The target was small ribosomal subunit protein eS17 from the TACK group.

Target sequence: MGRVKPRYVKSIAAKLLEAYPDKFTDSFDENKKIVAELADVGSKRVRNRIAGYITRLVKASKAKEKQEESTIATP

Starting minibinder sequence: MKSPDELLAEHARLNRQFRAGMKAGGDIDELIRIFDAMFERIAEIDLRKAIPQVEIQYEILSNPDEGFPPEHVEAMKERAEELLAEFRRRLQ

Computed backbone of the complex, before any changes:
């Protein structure tokens, strides 16, 4: 099977984000380049999926941080 | 004195050489030297980052879709395990 496996994408994304938490942003285009620098996975499709997963995690983390910040500032 | 950004750029260049050599079925001893050099660049930035980077390469080597020759995959997975043990010892 030559198809991209979700666990493979998630495993690599998690290791990259763990090792380089400050390098990744909420920009998919930036994260594509960063993933390419840190891990050569041989396929643009796989790289883009890793970068997309990382971007989604970063956006979720920022949304959670913003929600907590709003709660503190209002009451 | 090399900056973290320069070390990452060197890692990326070595990684491209490594991948190309693996796909070409190149000399295994040469590929081991490149592989070692890749992670030494990361270790110079931060030794704690070297372990996840070797683990990522182990997963890539284990992916049959990459099309690397089987004997090269076996040799480099063995080398990756040796590097992980070494880096873990250095972190103690």
């Amino acid at each position: 099977m030559g198809r991209v496996k979700p666990r493979y994408v998630k495993s690599i994304a998690a290791k990259l984000l763990e090792a380089y938490p400050d390098k990744f942003t909420d920009s998919f285009d930036e994260n594509k380049k960063i993933v390419a620098e840190l891990a050569d996975v041989g396929s643009k499709r796989v790289r883009n999926r890793i970068a997309g997963y990382i971007t989604r995690l970063v956006k979720a983390s920022k949304a959670k941080e913003k929600q907590e910040e709003s709660t503190i500032a209002t009451p | 004195m090399k900056s973290p950004d320069e070390l990452l750029a060197e890692h990326a260049r070595l990684n491209r050489q490594f991948r190309a050599g693996m796909k070409a079925g190149g000399d295994i001893d040469e590929l081991i030297r490149i592989f070692d050099a890749m992670f030494e660049r990361i270790a110079e930035i931060d030794l704690r980052k070297a372990i996840p980077q070797v683990e990522i390469q182990y997963e890539i080597l284990s992916n049959p879709d990459e099309g690397f020759p089987p004997e090269h995959v076996e040799a480099m997975k063995e080398r990756a395990e040796e590097l992980l043990a070494e880096f873990r010892r250095r972190l103690q």

Nothing was measured in a lab: every structure was predicted, and each effect was judged by a computed score for the interface.

The first step was I56->P in helix 3 of the binder, where the isoleucine lay against target I12, K15 and L16. Computed binding went down sharply, and the start remained the running best. No reliable bound arrangement emerged. Proline lacks a backbone amide hydrogen, so it probably distorted the helix as well as removing hydrophobic contact.

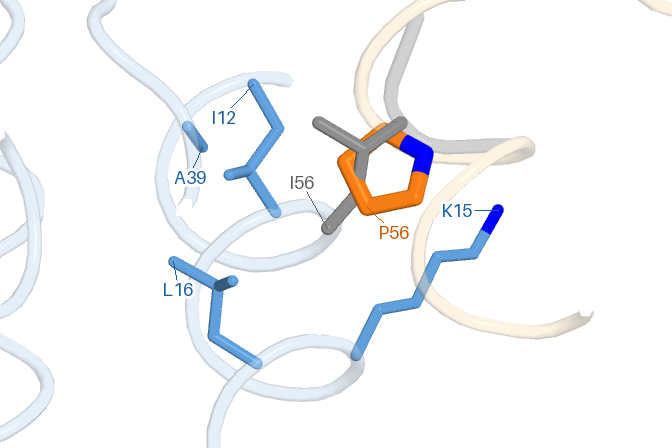
I56->P beside target I12, K15, L16 and A39, with the old side chain gray, the new one orange and target residues blue. Only one of the repeated predictions is pictured each time, with dashes for its possible hydrogen bonds; the text goes by what most predictions agree on, which may be fewer bonds.

Next came E59->V, also in helix 3. The glutamate had hydrogen-bonded to target S11 and formed a salt bridge with K15. Predicted affinity was essentially unchanged, and the replacement was not kept. Valine rested against target Y8, I12 and K15, while binder E55 took over the salt bridge, which may have offset the lost polar contacts.

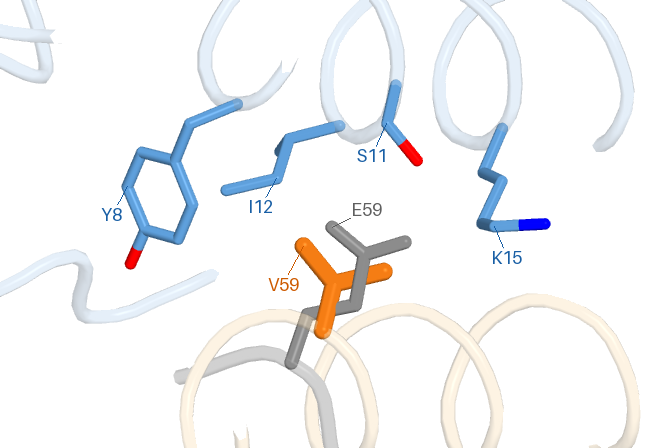
E59->V with target Y8, S11, I12 and K15.

E59->R put a positive charge in place of the same partner of target S11 and K15. This was predicted to weaken binding and was dropped. Arginine kept a hydrogen bond to S11 and touched target Y8, and binder E55 again paired with K15. Unlike neutral valine, arginine may have been repelled by that nearby lysine.

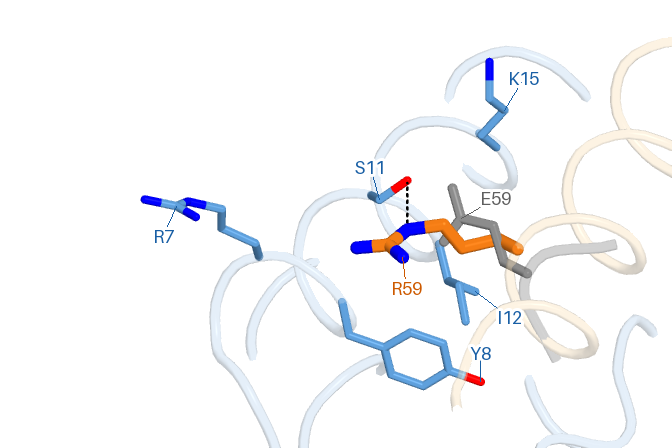
E59->R with target R7, Y8, S11, I12 and K15.

The following step was Q53->K + N63->Y. In helix 3, Q53 had hydrogen-bonded to target Y20 and the L38 backbone, while N63, in the loop beyond, touched target Y8. The pair was inferior by the computed score and was set aside. K53 bonded to the backbone of target E37 and L38 and paired with D40, and Y63 met target V4, Y8 and V46. However, the binder shifted, and its R19 lost hold of D40. That loss may have outweighed the gains, though neither replacement could be singled out.

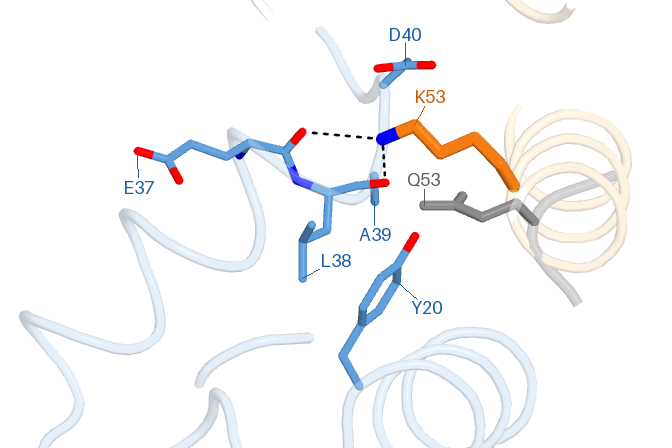
Q53->K with target Y20, E37, L38, A39 and D40.

I56->M placed a longer, flexible side chain where isoleucine met target I12, K15 and L16. Predicted affinity decreased steeply, so isoleucine stayed. Methionine kept all three contacts and added target A39, although binder E59 lost its salt bridge to K15. The contacts hardly explained so large a drop; perhaps the site favored isoleucine's compact, branched shape.

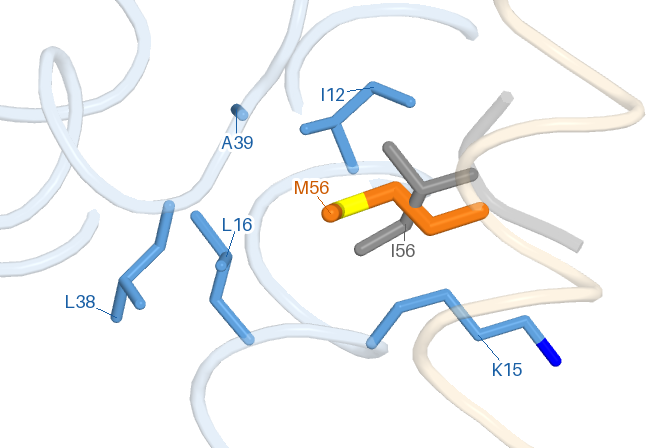
I56->M with target I12, K15, L16, L38 and A39.

In R16->V + I56->M, the same methionine was joined by a replacement in helix 1, where binder R16 only grazed target D40. This variant was far inferior by the computed score and was discarded. V16 had no lasting target contact, and M56 touched the same residues as before. Since methionine alone had caused a large predicted loss, it was the likely cause here too.

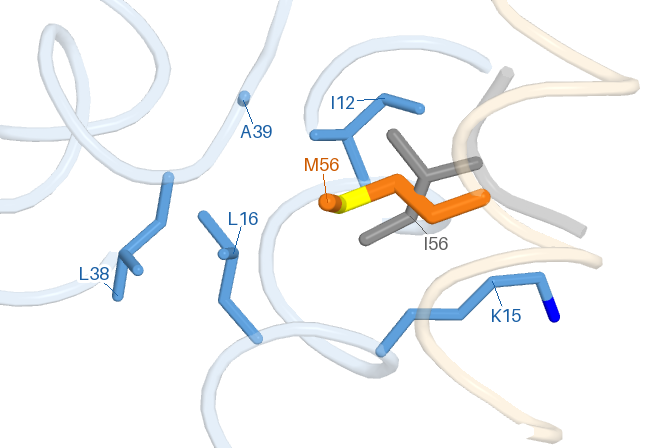
I56->M, from the paired replacement, with target I12, K15, L16, L38 and A39.

Then came K49->F + E66->R. K49, in helix 3, had hydrogen-bonded to the backbone of target A19 and leaned on Y20; E66, in the loop, brushed target Y8, V41 and G42. The pair was predicted to weaken binding greatly and was not adopted. The complex could not be modelled with confidence. Phenylalanine could not donate the lysine's hydrogen bond, and arginine reversed a loop charge, so either might have been responsible.

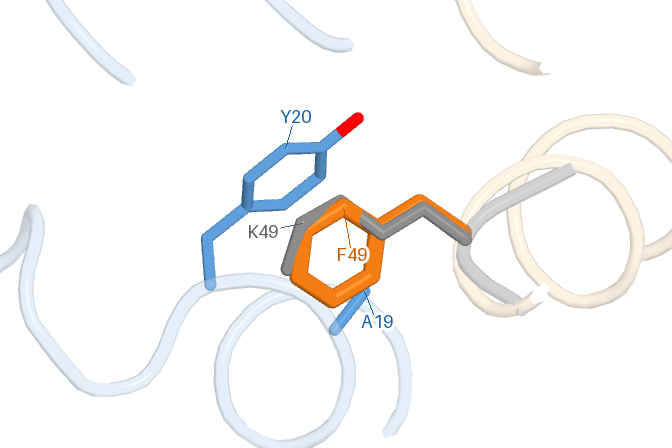
K49->F, laid onto the earlier design's pose, with target A19 and Y20.

D65->S removed a loop charge that had rested against target G2. Computed binding held about level, leaving the start as the running best. Serine made only a glancing contact with target R3, and the outcome suggested that the aspartate contributed little in this arrangement.

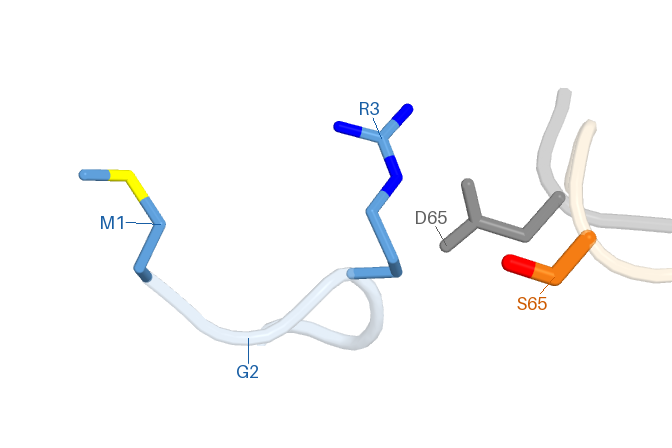
D65->S with target M1, G2 and R3.

N63->D added a negative charge to the loop, where the asparagine touched target Y8. Predicted affinity increased, and this design became the running best. D63 formed a salt bridge with target K5, binder D65 paired with the same lysine, and binder E66 gained a hydrogen bond to the backbone of target G42. A charge added with almost no change in size apparently anchored the loop against the target's basic N-terminal stretch.

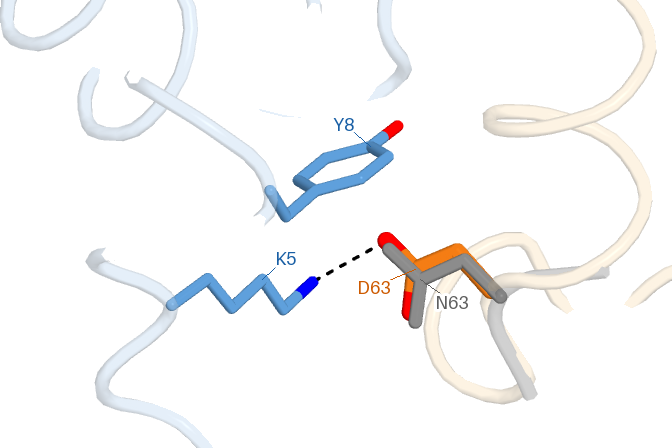
N63->D with target K5 and Y8.

On that background, E66->Y replaced the glutamate bonded to the backbone of target G42. Computed binding fell a long way, and the glutamate was retained. Tyrosine hydrogen-bonded to the backbone of target V41 and lay against V41, G42 and S43, but binder D65 no longer packed against target K5. The bulkier, uncharged ring may have unsettled the acidic loop.

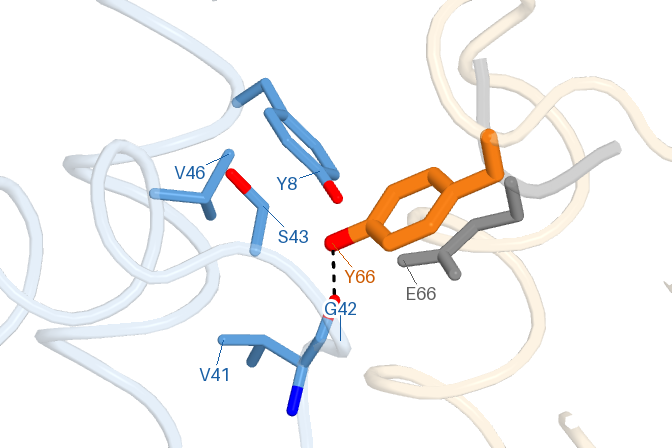
E66->Y with target Y8, V41, G42, S43 and V46.

The next step, P52->K, changed a helix 3 proline that touched target A19. The variant was superior by the computed score and took over as the running best, carrying D63 with it. Lysine kept the A19 contact, extended along target K15 and E18, and formed a salt bridge with E18. Its reach and complementary charge probably helped, and removing proline may also have suited the helix.

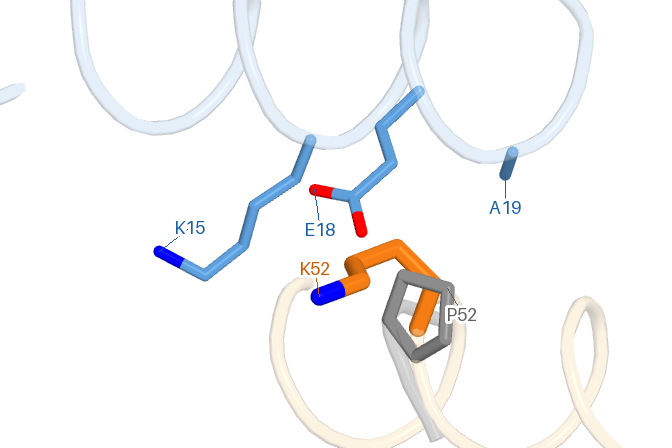
P52->K with target K15, E18 and A19.

K49->A + V73->A shortened two side chains. K49 had contacted target Y20 and bonded to the A19 backbone, whereas V73, in helix 4, had no persistent target contact. Predicted affinity decreased, and neither was carried forward. A49 still touched A19 and Y20 but made no hydrogen bond, and A73 stayed off the interface. The missing bond was a plausible cause, though an effect of V73->A on the binder's own packing could not be excluded.

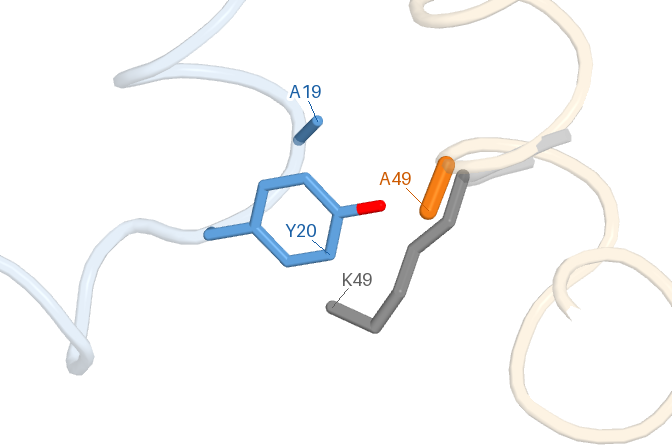
K49->A with target A19 and Y20.

H11->F + E59->L made two positions more hydrophobic. H11, in helix 1, had only skimmed target E37 and L38, while E59 bonded to target S11 and K15. Together they were predicted to strengthen binding, and both joined the running best. F11 settled against L38, and L59 against S11 and K15. Binder E55 supplied the salt bridge to K15, although binder K52 now sat close to that like charge. Better nonpolar packing was the likely benefit, but the credit could not be divided between the two.

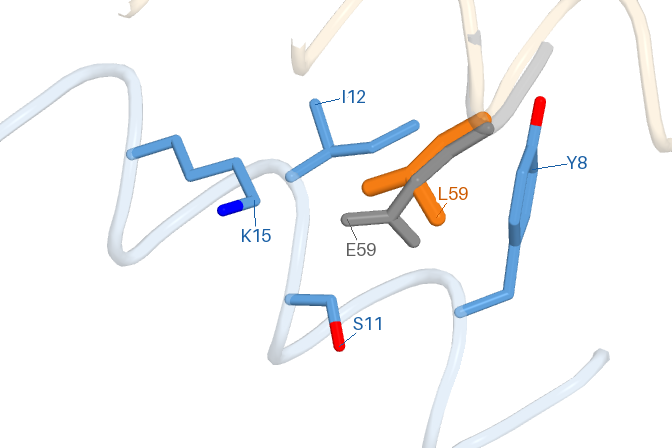
E59->L with target Y8, S11, I12 and K15.

A12->T + I60->M followed. Binder A12, in helix 1, had rested on target E37, and I60, in helix 3, on target A39 and V41. Computed binding went down, so the running best stood. T12 added a hydrogen bond to the E37 backbone, but M60 made only faint contact with target Y8 and D40, and binder E66 lost its contact with V41. Looser packing around V41 may have cost more than the bond supplied, though neither replacement was tested alone.

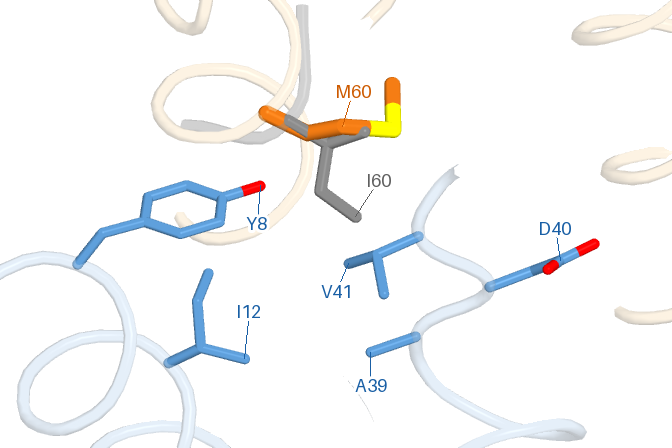
I60->M with target Y8, I12, A39, D40 and V41.

E66->Y was then tried on the updated running best, where the glutamate touched target V41 and bonded to the G42 backbone. It was predicted to weaken binding substantially and was rejected. Tyrosine hydrogen-bonded to target Y8 and the V41 backbone, yet binder R19 lost contact with V41, and D65 again lost its packing against target K5. The repeat suggested that the loop's fit mattered more than the ring's extra contacts.

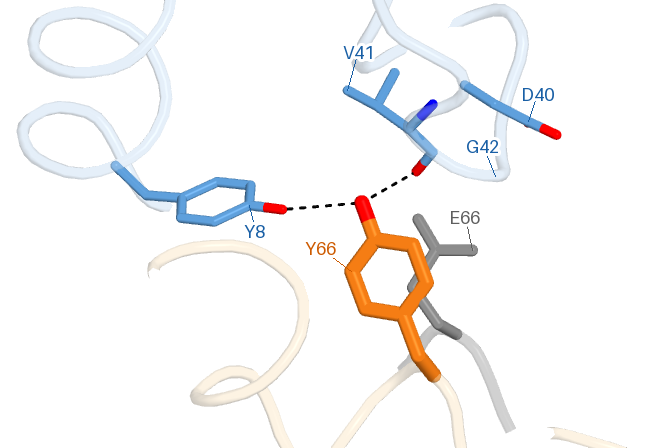
E66->Y with target Y8, D40, V41 and G42.

I56->F introduced an aromatic ring where isoleucine lay against target K15 and L16. Predicted affinity decreased drastically, and isoleucine was kept. No dependable complex was obtained. The ring was probably too bulky for a site that, judging also from proline and methionine, demanded a particular shape.

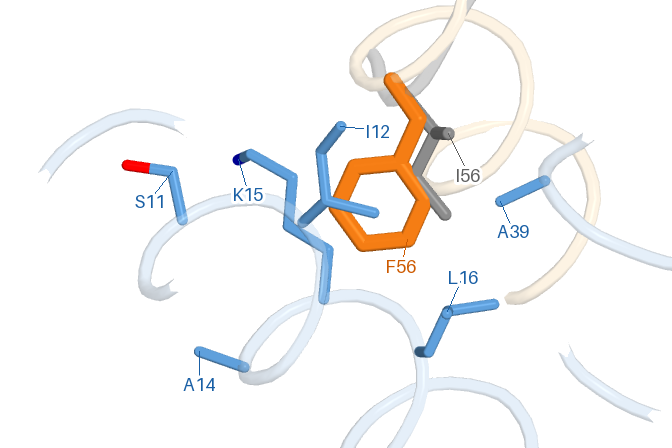
I56->F, laid onto the earlier design's pose, with target S11, I12, A14, K15, L16 and A39.

The best design overall carried H11->F + P52->K + E59->L + N63->D. It was far superior to the start by the computed score, with a confidently predicted interface.

Final sequence: MKSPDELLAEFARLNRQFRAGMKAGGDIDELIRIFDAMFERIAEIDLRKAIKQVEIQYLILSDPDEGFPPEHVEAMKERAEELLAEFRRRLQ

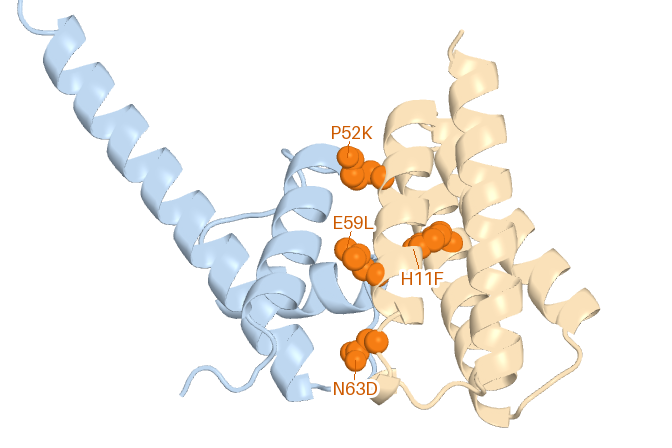
The whole final complex, with the target pale blue, the binder pale orange and side chains that differ from the start as orange spheres.

For this target, the predictions favored a hydrophobic center: binder I56 against target K15 and L16, I60 against A39 and V41, and, as a pair, F11 on L38 and L59 on S11 and K15. Around it they favored complementary charges, with binder K52 facing target E18, E55 facing K15, and D63 and D65 facing K5. The best design also kept binder R19 on target D40, along with hydrogen bonds from binder K49, Q53 and E66 to the target backbone.

The predictions disfavored proline, methionine or phenylalanine at binder position 56, arginine at 59 and tyrosine at 66. Replacements at 49, 53 and 60 lowered computed binding too, but were tested only in pairs. Overall, close fit and matched charge were favored over larger side chains that merely touched more of the target.